Scientist: An exposed cysteine, the first of a Cys-x-x-Cys motif, marks this site on a thioredoxin-like fold domain-containing protein from Bacteria candidate phyla.

The target sequence is: MTIEVLGSGCAKCKKLHELTKAAAAELGLQTEIVYSTDIEKIITMGAISSPVLALNGKPVLVGSVPDIQTIKKLLAAHTEEKDGEEGCCSGKEICDIRCAPQNPPAGESCSCGSC

The starting design, a 92-residue minibinder, is: SNPELEAAARAAGMSEEEIDEFMLENDILDRNFYREMSRIYMMRHFRPAVRAGDRRAARRARRTVRRIERIARYNERQTYRAIAKIMRARNQ

How do they meet?

Colleague: All the structures and outcomes here come from computation, with no laboratory measurement behind them. The binder's second helix supplies most of the starting interface. Its Asp20 and Asp27 form salt bridges with target Lys14 and Lys12, while its Phe33, Met37, Ile40 and Tyr41 cover a patch formed by target Ile39, Ile42, Ile43 and Ile48. The third helix also reaches target Ile48. Each mutant is made from, and compared with, the best design so far, called the reference.

Scientist: What does L5D do in the first helix?

Colleague: It is predicted to be very helpful, and this mutant becomes the reference. Binder Leu5 has no lasting target contact, whereas the aspartate grazes target Ala11 and Lys12, plausibly drawn by the lysine's charge. The binder shifts, giving up the salt bridges from its Asp20 and Asp27. Its Asn26 now rests on target Cys10 and hydrogen-bonds to the backbone of target Ala11, so the benefit may come from the whole rearrangement.

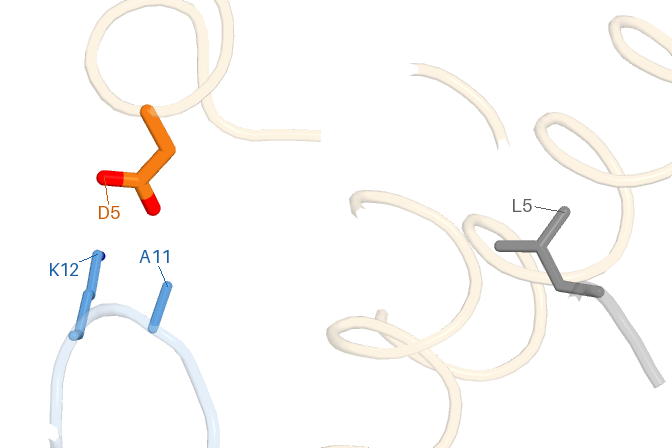
L5D near target Ala11 and Lys12, with the old binder laid onto the new pose, the old side chain gray, the new one orange and target residues blue. Each close-up shows one of several predicted models, with close polar atoms joined by dashes; some don't hold up in repeat predictions, and the text doesn't count them.

Scientist: And L29H, in the second helix?

Colleague: That is predicted to be very harmful. The leucine only brushes the target loop from Ser8 to Cys10. Histidine lies against both of those residues and hydrogen-bonds to the Ser8 backbone, but binder Asn26 and Asp30 lose their packing against target Cys10. The polar ring may gain its contacts at its neighbours' expense.

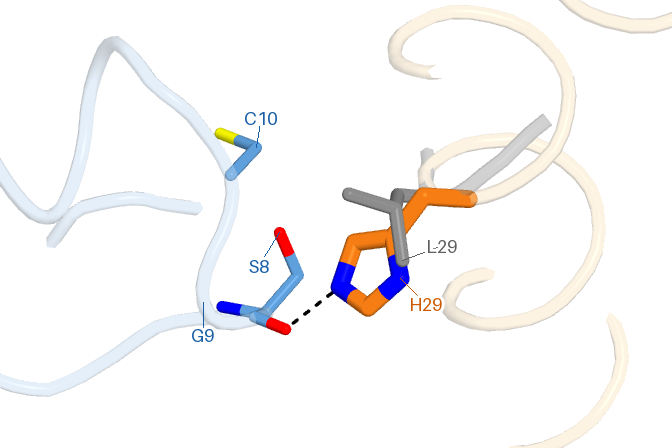
L29H beside target Ser8, Gly9 and Cys10, with the old binder laid onto the new pose.

Scientist: How does I68R fare in the third helix?

Colleague: The mutation is predicted to be strongly harmful. Binder Ile68 sits against target Ile48, and with arginine the complex cannot be placed reliably. A long, charged side chain probably suits this hydrocarbon contact poorly.

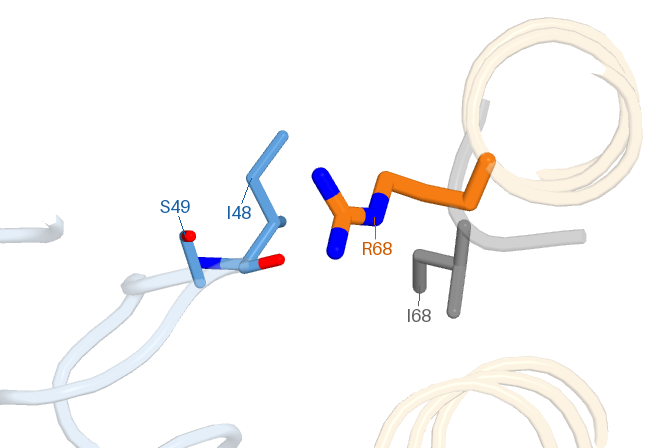
I68R with target Ile48 and Ser49.

Scientist: What about L29V together with F33V, both in the second helix?

Colleague: The pair is predicted to be very harmful. In the reference, binder Leu29 skims the cysteine loop, while Phe33 nestles among target Gly7, Ser8, Ile39, Ile42 and Ser50. The mutant has no dependable pose. Losing the ring is a plausible cause, but this mutant cannot separate the two mutations.

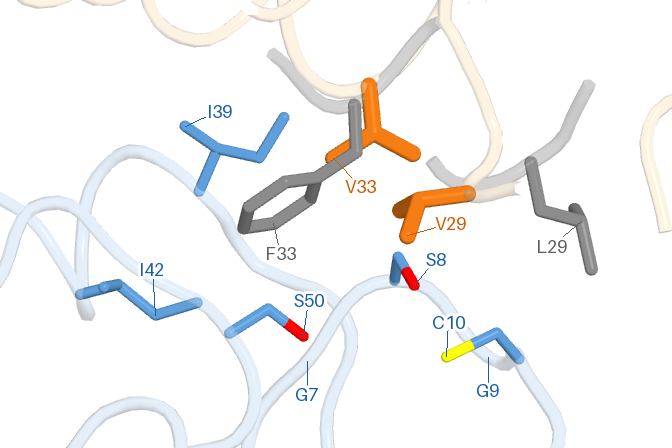
L29V and F33V laid onto the earlier pose, with target Gly7 through Cys10, Ile39, Ile42 and Ser50.

Scientist: And F33L alone?

Colleague: It too is predicted to be severely harmful, and it leaves the binder's placement uncertain. Leucine is hydrophobic and comfortable in a helix, so those qualities seem insufficient. The broad phenyl ring may be needed to span from target Ser8 to Ile39 and Ile42.

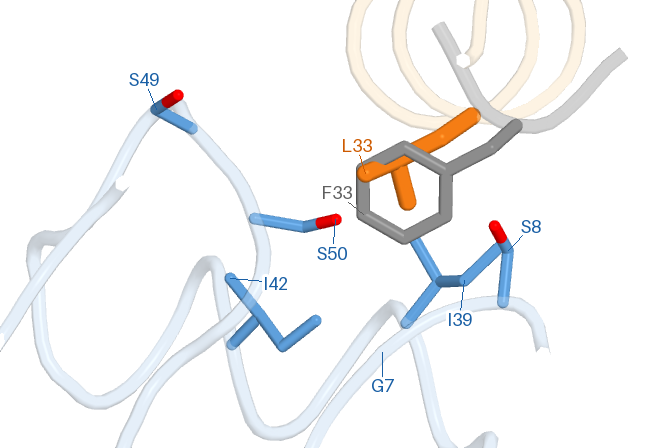
F33L among target Gly7, Ser8, Ile39, Ile42, Ser49 and Ser50.

Scientist: Further along that helix, what comes of H45S?

Colleague: It is predicted to be harmful. Binder His45 lightly touches target Ile43, serine makes no persistent contact, and binder Tyr41 comes away from target Ile48. The histidine may help position that tyrosine, one helical turn away.

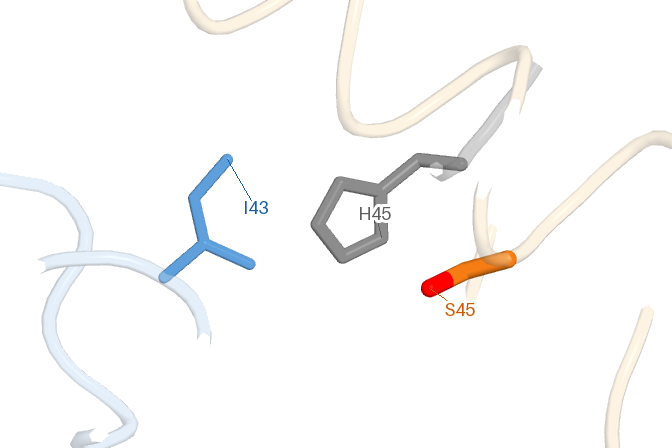
H45S near target Ile43.

Scientist: What happens with F33H?

Colleague: This mutation is predicted to be very harmful. Histidine still meets target Ser8 and Ile39 and hydrogen-bonds to Ser50, but lacks phenylalanine's contacts with target Gly7 and Ile42. Binder Asp30 and Tyr41 also lose packing, although Arg67 gains some. Taken with the leucine result, this suggests that the pocket prefers a ring that is both large and nonpolar.

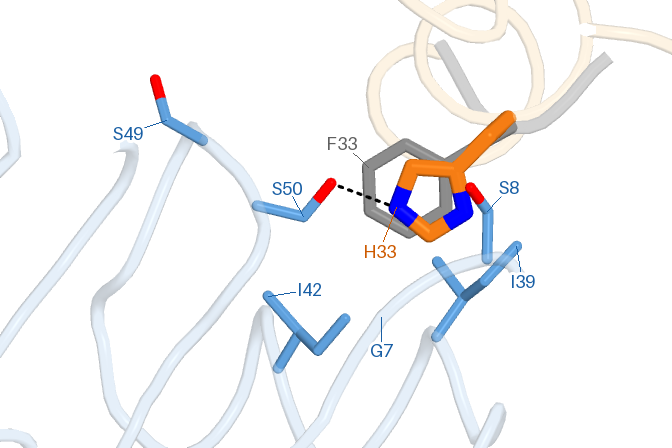
F33H among target Gly7, Ser8, Ile39, Ile42, Ser49 and Ser50.

Scientist: How does the second helix respond to D30P?

Colleague: Proline there is predicted to be highly harmful. Binder Asp30 hydrogen-bonds to target Ser8 and leans on target Cys10, and no trustworthy pose emerges for the mutant. Proline removes the carboxylate and tends to kink helices, and either effect could be responsible.

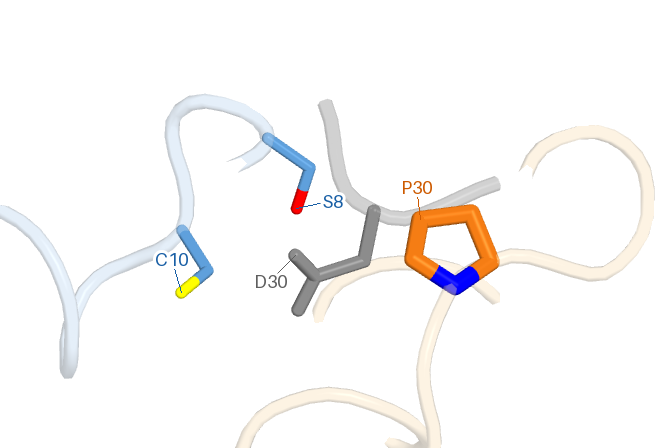
D30P beside target Ser8 and Cys10.

Scientist: And R60A, in the third helix?

Colleague: That is predicted to be harmless, with essentially no change, so the reference keeps its arginine. Neither side chain holds a steady contact with the target, which fits a position outside the interface.

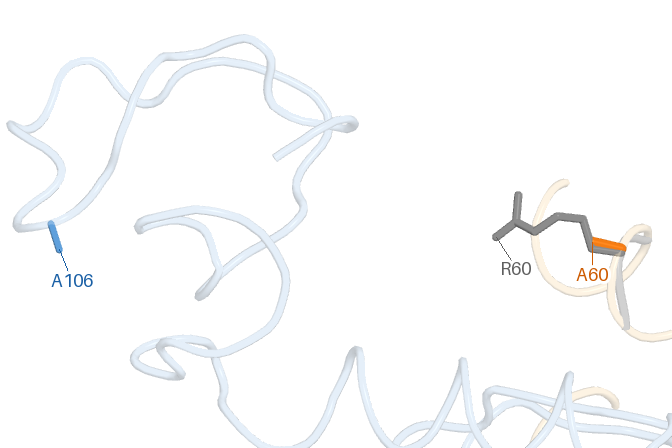
R60A with target Ala106.

Scientist: What does I71M do on the same helix?

Colleague: It is predicted to be helpful, and it joins L5D in the reference. Binder Ile71 has no stable target contact, but methionine reaches target Ile48, probably because it is longer and more flexible. The second helix gains as well: binder Phe33 now meets target Ser49, and binder Met37 meets target Ile42.

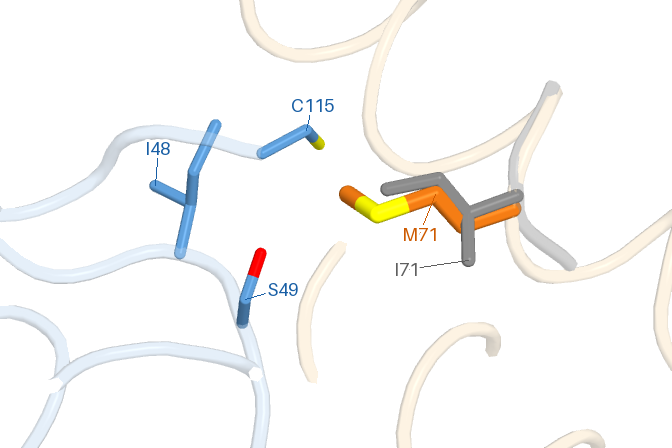
I71M with target Ile48, Ser49 and Cys115, with the old binder laid onto the new pose.

Scientist: Back in the second helix, how about L29A?

Colleague: Alanine is predicted to be harmful. In the current reference, binder Leu29 rests against target Cys10, whereas alanine only grazes target Ser8. A methyl group seems too short to cover the cysteine.

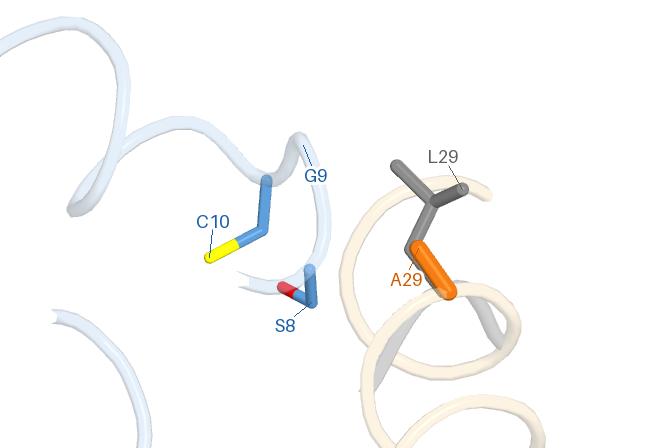
L29A beside target Ser8, Gly9 and Cys10.

Scientist: And Y41L, further along?

Colleague: It is predicted to be very harmful. Binder Tyr41 spans target Ile43 and Ile48, but leucine keeps only Ile43. The losses spread, as binder Tyr34 gives up its packing against target Ser49 and its hydrogen bond to the Ser50 backbone, and binder Met37 leaves target Ile42. The tyrosine's reach may keep the helix seated across the patch.

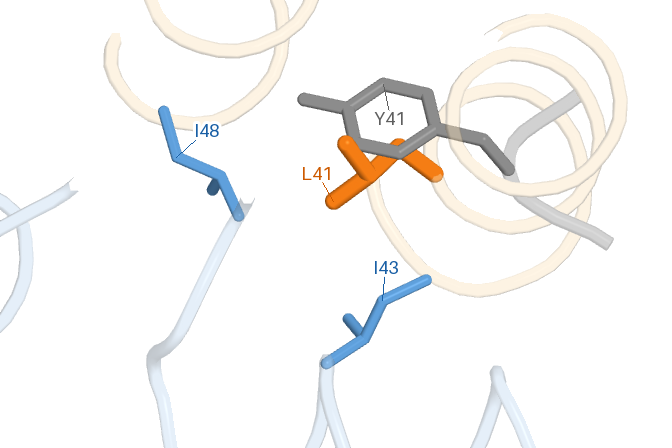
Y41L with target Ile43 and Ile48.

Scientist: What is the effect of R67Y in the third helix?

Colleague: The mutation is predicted to be harmless, but it brings no real gain and is not carried forward. Tyrosine settles against target Ile48, which the arginine only skims. Other binder residues already cover that isoleucine, so further packing may add little.

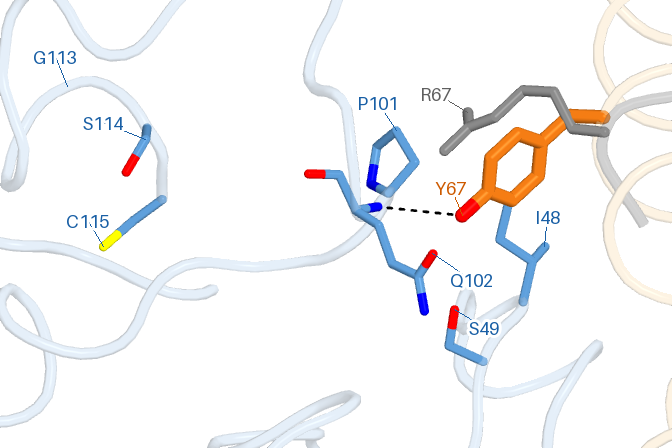
R67Y with target Ile48, Ser49, Pro101, Gln102 and Gly113 through Cys115.

Scientist: What about M37L, in the second helix?

Colleague: That is predicted to be strongly harmful. Binder Met37 lies among target Ile39, Ile42, Ile43 and Ile48, and the leucine mutant cannot be positioned with confidence. Both side chains are hydrophobic, so shape is the likelier issue: an unbranched chain may thread between the isoleucines where a branched one cannot.

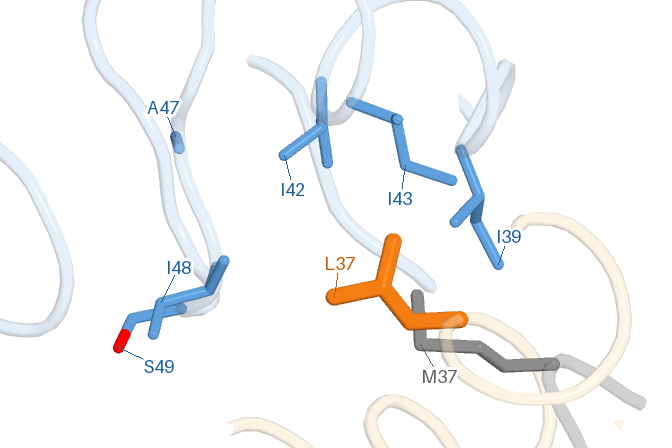
M37L among target Ile39, Ile42, Ile43, Ala47, Ile48 and Ser49.

Scientist: Early in that helix, how does F22W turn out?

Colleague: Tryptophan is predicted to be very harmful. Binder Phe22 contacts target Ala11, and the mutant yields no reliable arrangement. The larger ring might crowd the target or the binder's own helices, but the contacts do not settle the cause.

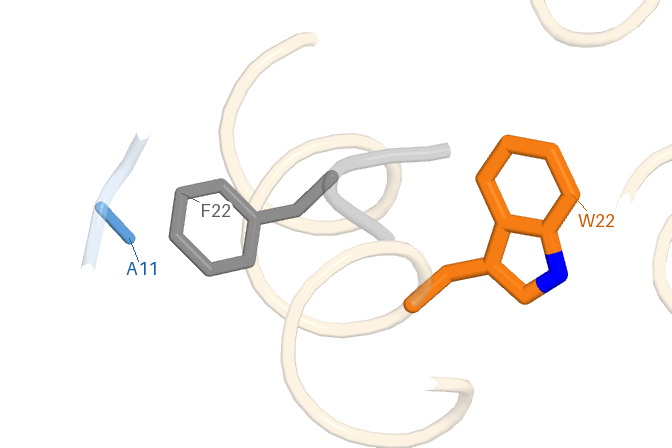
F22W laid onto the earlier pose, near target Ala11.

Scientist: Suppose P3R in the first helix comes with R44L in the second?

Colleague: Together they are predicted to be helpful, and both enter the reference. Binder position 3 has no steady target contact before or after. Binder Arg44 hydrogen-bonds to target Thr44 and the backbone of target Glu40, while leucine instead lies against target Glu40 and Ile43. Leucine may extend the hydrophobic face, and replacing proline may affect the first helix, but neither mutation can take the credit alone.

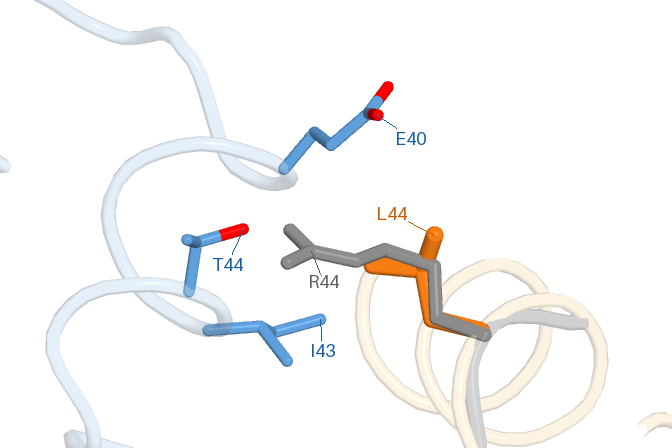
R44L with target Glu40, Ile43 and Thr44, with the old binder laid onto the new pose.

Scientist: And L29I with I40T, both in the second helix?

Colleague: This pair is predicted to be harmless, about level with the reference, which stays as it is. Binder Ile29 keeps the contact with target Cys10 and adds Ser8. Binder Thr40 meets target Ile39, Glu40 and Ile43, just as isoleucine does, though binder Phe33 loses target Ser49. Broadly similar shapes may preserve the fit, or opposing effects may cancel.

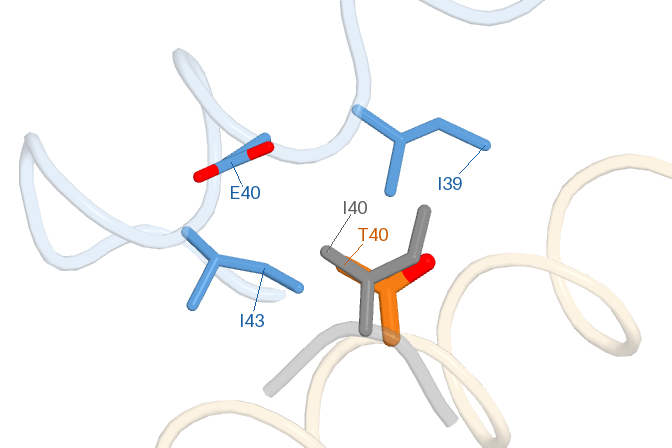
I40T against target Ile39, Glu40 and Ile43.

Scientist: What follows from S1G at the binder's amino terminus, plus E36R in the second helix?

Colleague: The combination is predicted to be very harmful. Glycine loses the serine's faint contact with target Lys12, while arginine touches target Ile39 as the glutamate does. The binder shifts and recovers the starting salt bridges from its Asp20 and Asp27, but its Phe22 and Asn26 lose their hold around target Cys10 and Ala11. This roughly reverses the trade seen with L5D, though it is unclear which mutation drives it.

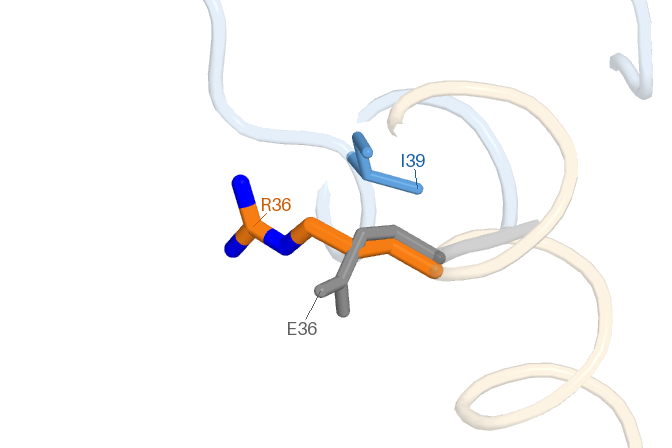
E36R beside target Ile39.

Scientist: How do L29F and M37I fare together?

Colleague: They are predicted to be severely harmful. In the reference, binder Leu29 covers target Cys10 and binder Met37 fills the isoleucine patch, while the mutant has no convincing pose. Branching at position 37 is a reasonable suspect given M37L, but a bulky ring at position 29 could also contribute.

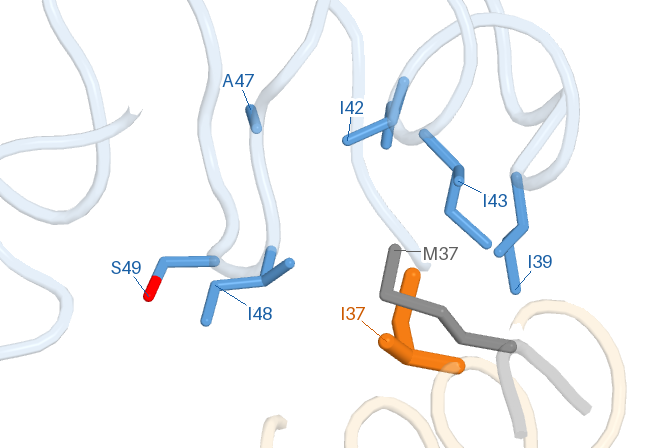
M37I among target Ile39, Ile42, Ile43, Ala47, Ile48 and Ser49.

Scientist: Which design comes out best overall?

Colleague: It is the one carrying P3R, L5D, R44L and I71M, which is predicted to be far better than the start and has a confidently modelled interface.

Its sequence is: SNREDEAAARAAGMSEEEIDEFMLENDILDRNFYREMSRIYMMLHFRPAVRAGDRRAARRARRTVRRIERMARYNERQTYRAIAKIMRARNQ

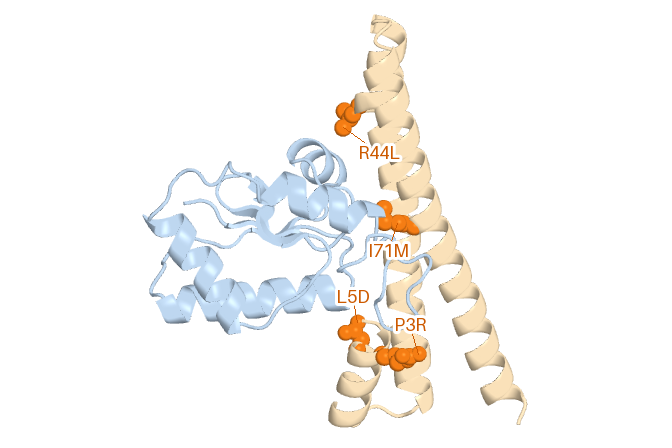
The whole final complex, with the target pale blue, the binder pale orange and the side chains that differ from the start as orange spheres.

Scientist: So what does this target want from a binder?

Colleague: The predictions favor a helix whose hydrophobic face closely matches target Ile39, Ile42, Ile43 and Ile48. On the binder, that means a large nonpolar ring at 33, a flexible methionine at 37 and a long aromatic side chain at 41, with His45 retained nearby and Tyr34 hydrogen-bonding to the backbone of target Ser50. Binder Leu44 extends this face, though its benefit is seen only alongside P3R. On the third helix, the predictions favor nonpolar Ile68 against target Ile48, and methionine at 71, although its direct contact does not persist in the final model.

Around target Cys10, they favor the pose in which binder Asp5 forms a salt bridge with target Lys12, binder Phe22 rests on target Ala11, and binder Asn26 and Asp30 supply hydrogen bonds. A medium-sized aliphatic residue appears to suit binder position 29, while positions 60 and 67 show some freedom.

They disfavor smaller side chains at 33 and 41, branching at 37, histidine or alanine at 29, proline at 30, tryptophan at 22 and arginine at 68. They also weigh against gaining a hydrogen bond or salt bridge at the cost of the fit around the target's cysteine and isoleucines.